Edits to a nanobody modelled against an SseB N-terminal domain-containing protein

The target is an SseB protein N-terminal domain-containing protein from Alphaproteobacteria: MSECNYLGFAIVLKDFEPQNDLEVAIVEAKRGHLHIDALLMNIAASSLFISSKAEVRDDGRGFDPLLLEKDGKPLVAAFSSSDRPRLHSDVASYILQMNGREFFLRLPPKYGVIINPGYATQLIIAPDATPSLRDKLKA

The starting nanobody, numbered sequentially along its chain, is: DVQLVESGGGLVQPGGSLRLSCAASESILNIFSLAWYRQGPGEQRELVAVIPVFAPPKYADSVKGRFTISRDNAKNMVYLLMSNLRPEDTAVYYCNRGDDGPWGQGTQVTVSS

Co-folded model of the target and the binder:
Amino acid sequence: MSECNYLGFAIVLKDFEPQNDLEVAIVEAKRGHLHIDALLMNIAASSLFISSKAEVRDDGRGFDPLLLEKDGKPLVAAFSSSDRPRLHSDVASYILQMNGREFFLRLPPKYGVIINPGYATQLIIAPDATPSLRDKLKA
Amino acid sequence: DVQLVESGGGLVQPGGSLRLSCAASESILNIFSLAWYRQGPGEQRELVAVIPVFAPPKYADSVKGRFTISRDNAKNMVYLLMSNLRPEDTAVYYCNRGDDGPWGQGTQVTVSS
């Protein structure tokens, strides 16, 4: 199964025109022009936009992340720019912006991440890969 | 689908300490953003402390320096350590992901000499 969330219809993959340096890096990595380790560090250095199914208060209350599933494991949906979460606004219309480093450091251990779900550049960071990334980010 | 169960309340003298526990269901998502609230007799429920997964804890002014919220993700538990308790802290204490239910039974804290 190549898609994380299949709801009885084909997954629509939208064209992806990069809007910022992170998005350029994602495209370059998909083309094989940037090593995955360098991409992961770039993601960590960037702002991420995390979809939420409920309003997120200034103090963090209400955060209810949009989750996708791959191989029975949950993936938190995150996006590389503020307008891209709108692709999924029918199920998650709220956004939490945060630094990517803090996001990965605080992500609970059994969750993975899917960057830009539904776009041609979507990227999955599997749950078993996030502990190693966290260790690198602490260094 | 979040199941939250509060415990650890009781009767304590002014100046005393008490630790409240909030047990979450199996899903670790149930503790991504957890908060403690309290409600005294005839009063509105008020926020006491919040521990978001992606931000530092925050506290109501009335409890800053006296209460500490913490989490144990391995046990799916969130705690509220209450120190230097005052009669004004008497209330039923609830944990919740937000401010709009569903609410559990809570745990009664009574501070009385």
């Amino acid at each position: 199964m190549s898609e994380c969330n299949y709801l009885g219809f084909a997954i629509v993959l939208k064209d992806f025109e990069p809007q910022n340096d992170l998005e350029v890096a994602i495209v370059e990595a998909k083309r094989g022009h940037l090593h995955i380790d360098a991409l992961l560090m770039n993601i960590a250095a960037s702002s991420l936009f995390i979809s939420s199914k409920a309003e997120v208060r200034d103090d963090g209350r209400g955060f209810d992340p949009l989750l996708l599933e791959k191989d029975g494991k949950p993936l938190v949906a995150a996006f590389s720019s503020s307008d891209r979460p709108r692709l999924h606004s029918d199920v998650a219309s709220y956004i939490l912006q945060m630094n990517g480093r803090e996001f990965f450091l605080r992500l609970p251990p059994k969750y993975g991440v899917i960057i830009n779900p539904g776009y041609a550049t979507q990227l999955i960071i599997a749950p078993d890969a996030t502990p190693s990334l966290r260790d690198k980010l602490k260094a | 689908d979040v199941q939250l169960v509060e415990s650890g309340g009781g009767l304590v003298q002014p100046g005393g300490s008490l630790r409240l526990s909030c047990a979450a269901s199996e899903s670790i998502l149930n503790i991504f953003s957890l908060a403690w609230y309290r409600q005294g007799p005839g009063e509105q429920r008020e926020l006491v402390a919040v521990i978001p997964v992606f931000a530092p804890p925050k506290y109501a002014d009335s409890v800053k320096g006296r209460f500490t919220i913490s989490r144990d993700n391995a046990k799916n538990m969130v705690y509220l350590l209450m120190s230097n308790l005052r009669p004004e802290d008497t209330a039923v204490y609830y944990c919740n992901r937000g401010d709009d239910g569903p609410w559990g039974q809570g745990t009664q804290v009574t501070v009385s000499s």

All structures and binding outcomes described here come from computation, and none has been measured.

Combining the binder edits L29V, A35G, P52K and F54Y reduces predicted binding relative to the starting design, which serves as the reference. In the reference, L29 of CDR1 touches target Y111 and A35 touches target R61. In CDR2, P52 meets target G60, while F54 lies among target F63, L96, M98, F103 and R106. The variant cannot be placed reliably, so no single edit can be blamed.

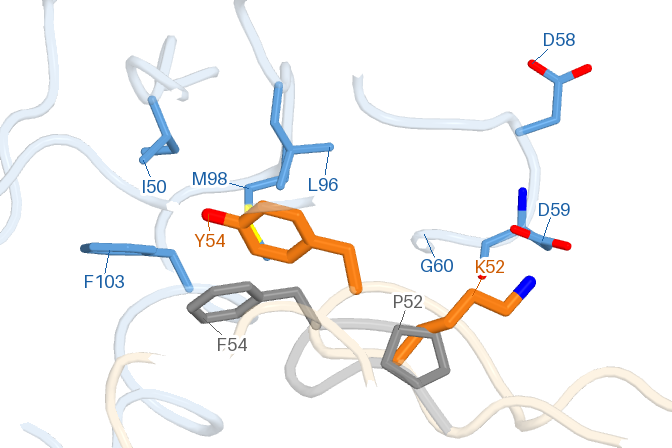
F54Y and P52K laid onto the earlier pose near target D59, G60, L96, M98 and F103, with old side chains gray, new ones orange and target residues blue. The close-ups each come from a single predicted structure, whose polar contacts are dashed; a bond that most other predictions lack is treated as absent in the text.

Swap in L29I and the binder is predicted to bind much like the reference. Leucine rests against target Y111 and hydrogen-bonds to it through the backbone, whereas isoleucine keeps no lasting contact. This suggests that position 29 contributes little.

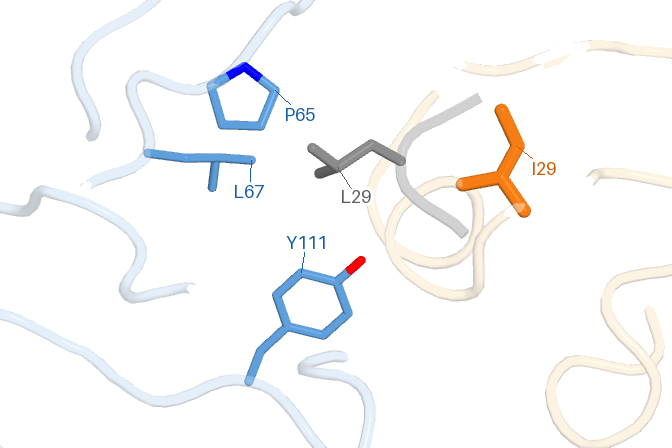
L29I beside target P65, L67 and Y111.

With L29Y, F54W, G98H and D99S in place, predicted binding falls. The edits enlarge side chains that met target Y111, the patch around target F103 and target G62, and remove the salt bridge from D99 of CDR3 to target R57. Crowding or lost charge could be responsible, but the modelled complex is too uncertain to say.

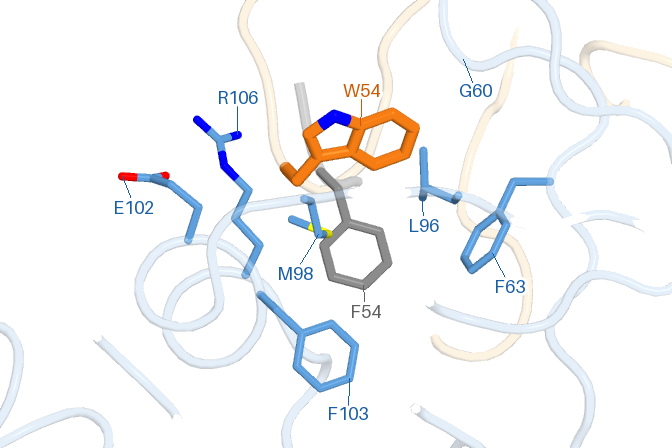
F54W laid onto the earlier pose near target F63, L96, M98, F103 and R106.

The L29M variant, built from the same reference, is predicted to be neither stronger nor weaker. Methionine keeps the backbone hydrogen bond to target Y111 but not the side-chain packing. New contacts nearby, including a hydrogen bond from binder N30 to target D64, bring no net benefit.

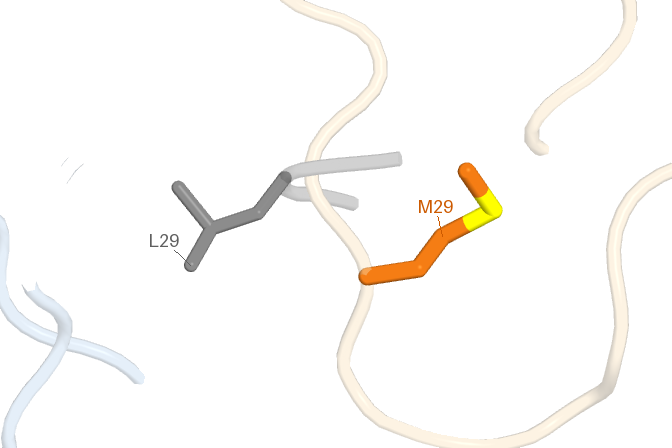
L29M, with the old binder laid onto the new pose and no target residue close enough to draw.

The effect of I28Y and N30D is a large improvement in predicted binding. In CDR1, N30 had no persistent partner, but D30 forms a salt bridge with target K110, hydrogen-bonds to target Y111 and touches target P108. Residue 28 moves from target Y111 to K110, and binder I31 gains contact with target P108 and Y111. Pairing an acid with the lysine is a plausible cause, although the edits are not separated. This variant becomes the reference.

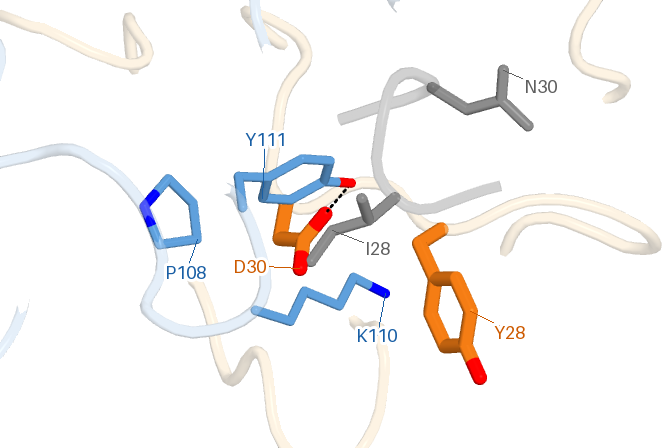
N30D and I28Y near target P108, K110 and Y111, with the old binder laid onto the new pose.

Introduce V50N and G98Y and the binder ends up weaker in the prediction. In CDR2, N50 keeps valine's contact with target R61 and adds a hydrogen bond to the backbone of target D59. Y98, far larger than glycine, reaches target A54 and D64. However, binder R97 loses its backbone hydrogen bond to target G62, so the new contacts may come at the cost of the loop's fit.

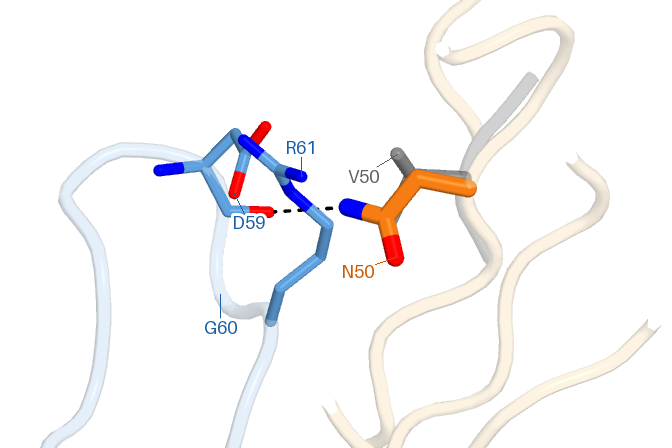
V50N beside target D59, G60 and R61.

With Y28F and F54L, predicted binding falls sharply. F28 no longer holds target K110. L54 stays in the largely hydrophobic patch but loses target L96 and the backbone hydrogen bond to target R106, and binder R97 again loses its bond to target G62. The missing hydroxyl, the missing aromatic ring or both may matter.

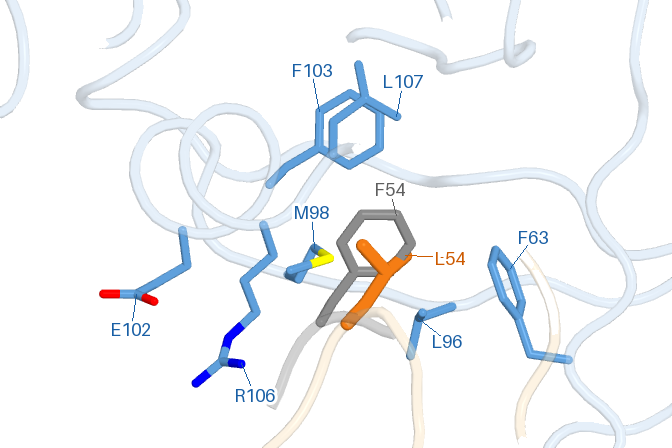
F54L among target F63, L96, M98, F103, R106 and L107.

The variant carrying D30Y and I31D is predicted to be the weaker binder. Y30 has no stable partner, while D31 takes over the salt bridge to target K110 and the hydrogen bond to target Y111. Isoleucine's contacts with target P65 and P108 disappear. Moving the acid along one position apparently preserves the charge pair but sacrifices useful nonpolar packing.

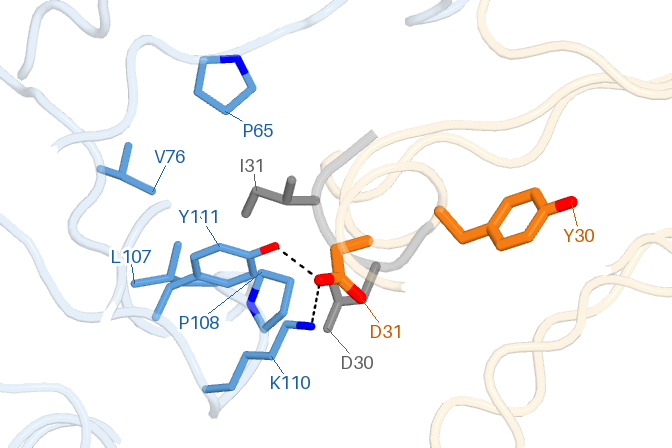
I31D and D30Y near target P65, P108, K110 and Y111.

What G98N does to predicted binding is improve it. Glycine only grazed target R61 and G62, whereas asparagine sits against G62 and hydrogen-bonds to target R57. Further away, binder S27 gains a backbone hydrogen bond to target K110, and binder Y28 reaches target L67 and P74. The edit is isolated, so the gain belongs to it, probably because a compact polar group suits the arginine. This variant becomes the reference.

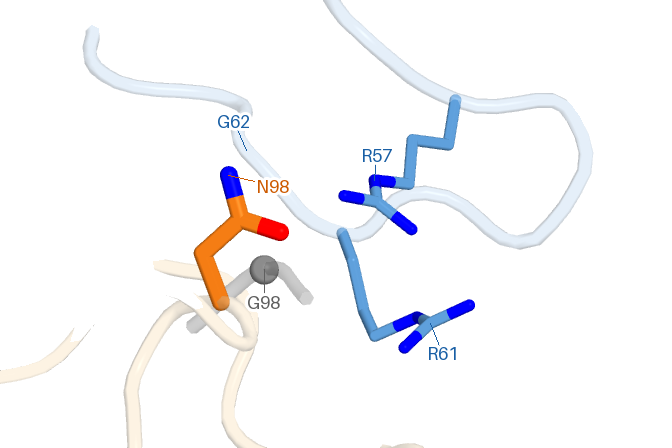
G98N beside target R57, R61 and G62.

Swap in Y28F and F54Y and the result is a far weaker predicted binder. Y28 touched target L67, P74, K110 and Y111, but F28 retains only Y111, and binder D30 loses its salt bridge. Y54 trades target L107 for L96 and loses its backbone bond to target R106. Its hydroxyl may suit the nonpolar patch poorly, although the loosened CDR1 could equally explain the drop.

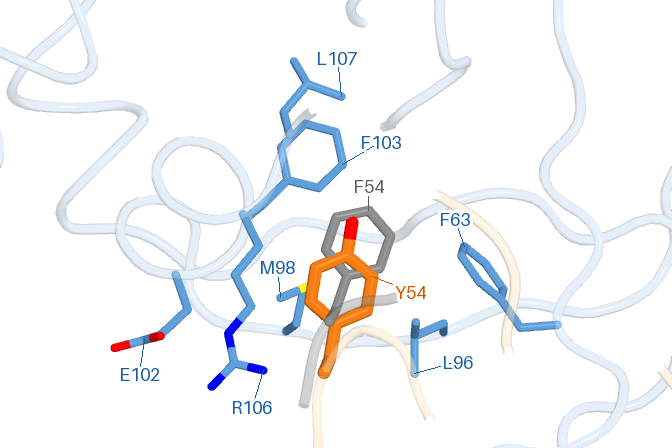
F54Y among target F63, L96, M98, F103, R106 and L107.

With I31Y, F54K, R97W and D99Q in place, predicted binding drops steeply. The edits enlarge the residue lying against target P65, V76, P108 and Y111, put a charge where F54 met hydrophobic side chains, replace an arginine near target D64 and remove the acid paired with target R57. No dependable complex emerges to distinguish these possible costs.

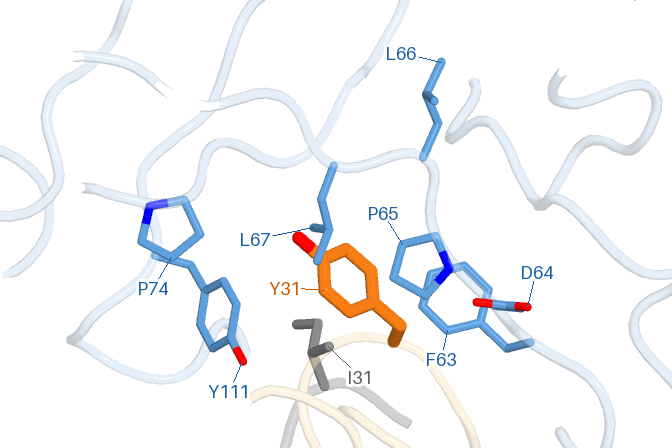
I31Y laid onto the earlier pose near target F63, P65, L67, P74 and Y111.

Built from the reference, the F32W and S33N variant is predicted to be much weaker. In CDR1, F32 touched target D64 and P65, while W32 spreads over target F63, P65, V76, P108 and Y111. Residue 33 switches its hydrogen bond from the backbone of target G60 to that of F63. The binder shifts, separating its S27 from target K110 and its Y28 from target L67 and P74, which may outweigh the tryptophan's broader contact.

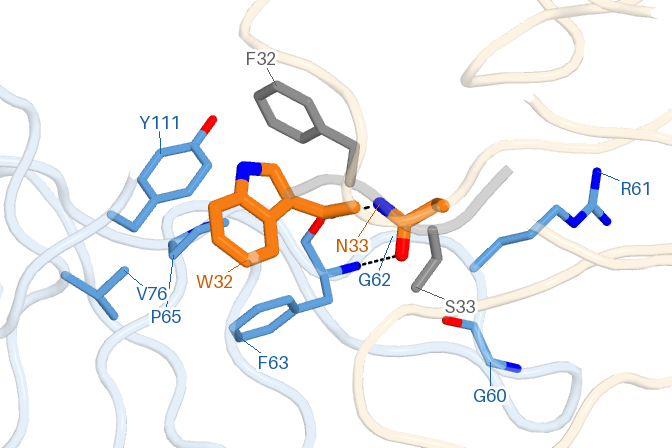
F32W and S33N near target G60, F63, P65, V76 and Y111.

Together, P52G, P57N, N98G and D99P reduce predicted binding. Binder positions 52 and 57 in CDR2 make little or no contact before or after, though replacing prolines may loosen the loop. More directly, G98 and P99 give up the hydrogen bond and salt bridge to target R57. This agrees with the earlier benefit of N98, despite a new salt bridge between binder K58 and target D59.

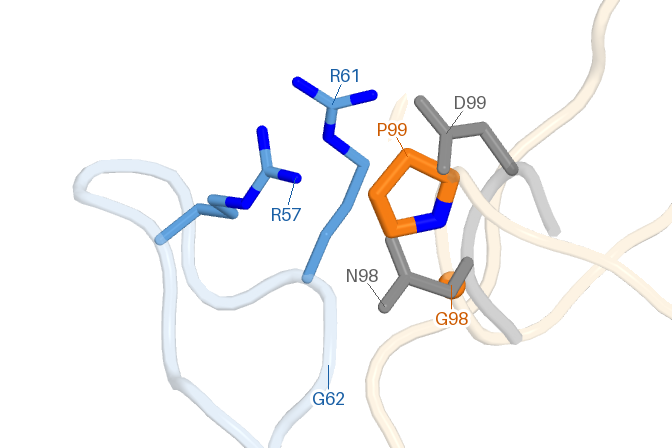
D99P and N98G beside target R57, R61 and G62.

Introduce L29F, F32W, S33N and P52A and the binder ends up stronger in the prediction. Neither F29 nor W32 holds a lasting target contact. N33 keeps serine's hydrogen bond to the backbone of target G60 and also rests against G60 and F63. A52 only brushes the target, but its neighbour F54 regains target L96. Since F32W and S33N alone were strongly unfavorable, L29F, P52A or both evidently change how that pair is accommodated, though the contacts do not show how. This variant becomes the reference.

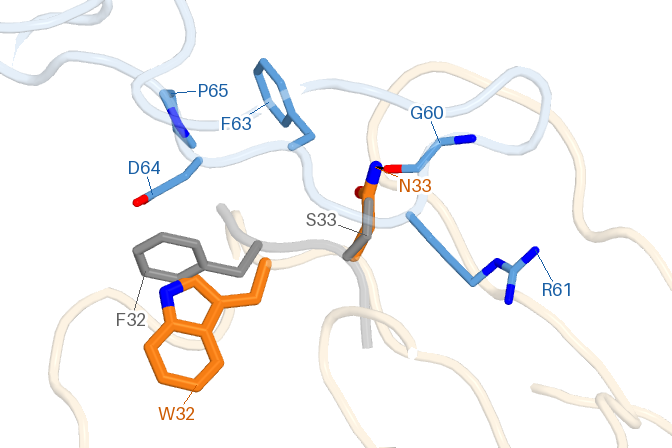
S33N and F32W near target G60, R61, F63, D64 and P65.

With N98D in place, predicted binding stays about level. The hydrogen bond to target R57 becomes a salt bridge, and contact with target G62 persists. Binder D99 already pairs with that arginine, so another charge may add little. The reference keeps N98.

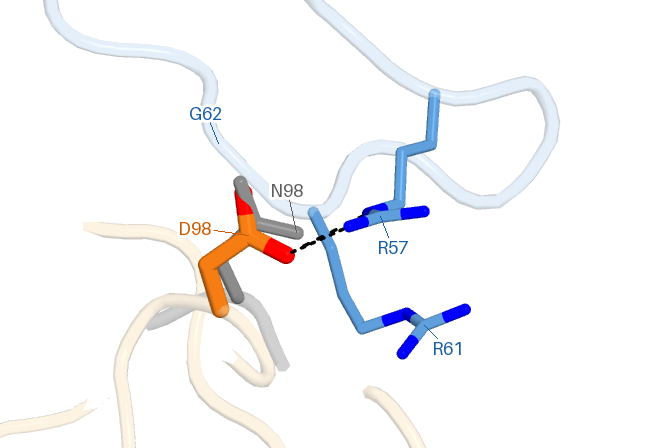
N98D beside target R57, R61 and G62.

The V53T and F54L variant is predicted to be far weaker than the reference. Threonine touches target P108 as valine did, while leucine keeps most of the hydrophobic patch but loses target L107. Binder W32 now engages the target, as binder S27 and Y28 lose their contacts with target K110, L67 and P74. This resembles the earlier unfavorable rearrangement, although neither edit is isolated.

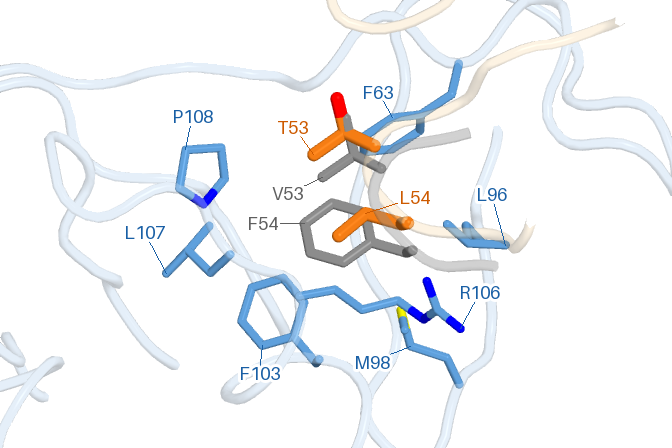
F54L and V53T near target F63, L96, M98, F103, R106 and P108.

The effect of D30G and D99I is a large reduction in predicted binding. G30 gives up the salt bridge to target K110 and the hydrogen bond to target Y111. I99 touches target R57 and R61 but cannot pair with their charges, and binder R97 and N98 lose their hydrogen bonds to target G62 and R57. Losing polar anchors in both loops is the likely cause.

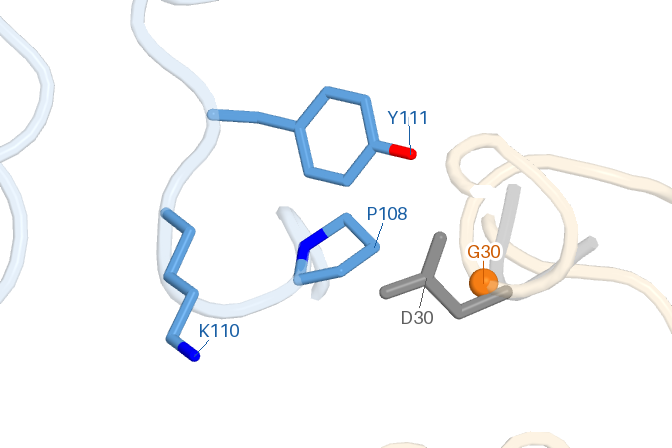
D30G beside target P108, K110 and Y111.

The best design overall carries I28Y, L29F, N30D, F32W, S33N, P52A and G98N, and is predicted to bind far better than the start, with a confidently modelled interface: DVQLVESGGGLVQPGGSLRLSCAASESYFDIWNLAWYRQGPGEQRELVAVIAVFAPPKYADSVKGRFTISRDNAKNMVYLLMSNLRPEDTAVYYCNRNDDGPWGQGTQVTVSS

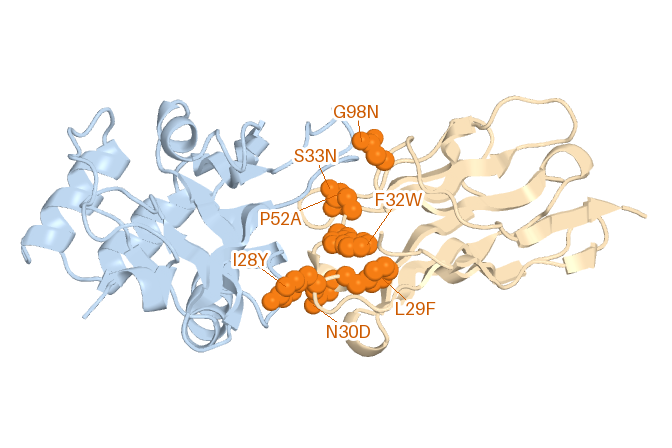
The whole final complex, with the target pale blue, the binder pale orange and side chains that differ from the start as orange spheres.

The predictions favor a binder that combines a hydrophobic anchor with well-placed polar ones. Phenylalanine at binder position 54 fills the patch formed by target F63, L96, M98, F103, R106 and L107. Every variant replacing it fares worse, though always alongside other edits. In CDR1, the favored arrangement is tyrosine at 28 against target L67, P74 and Y111, aspartate at 30 against target K110 and Y111, and nonpolar isoleucine at 31 against target P65 and Y111.

In CDR3, the predictions favor a small polar residue at 98, asparagine or aspartate, and an acid at 99, both facing target R57. Beside them, binder R97 bonds to the backbone of target G62 and pairs with target D64. Binder N33 holds the backbone of target G60, while binder A35, Y37, L47 and V50 surround target R61. Position 29 appears tolerant. The changes to avoid are removing the acids at 30 and 99, replacing Y28 or F54, and introducing W32 and N33 without the accompanying edits at 29 and 52.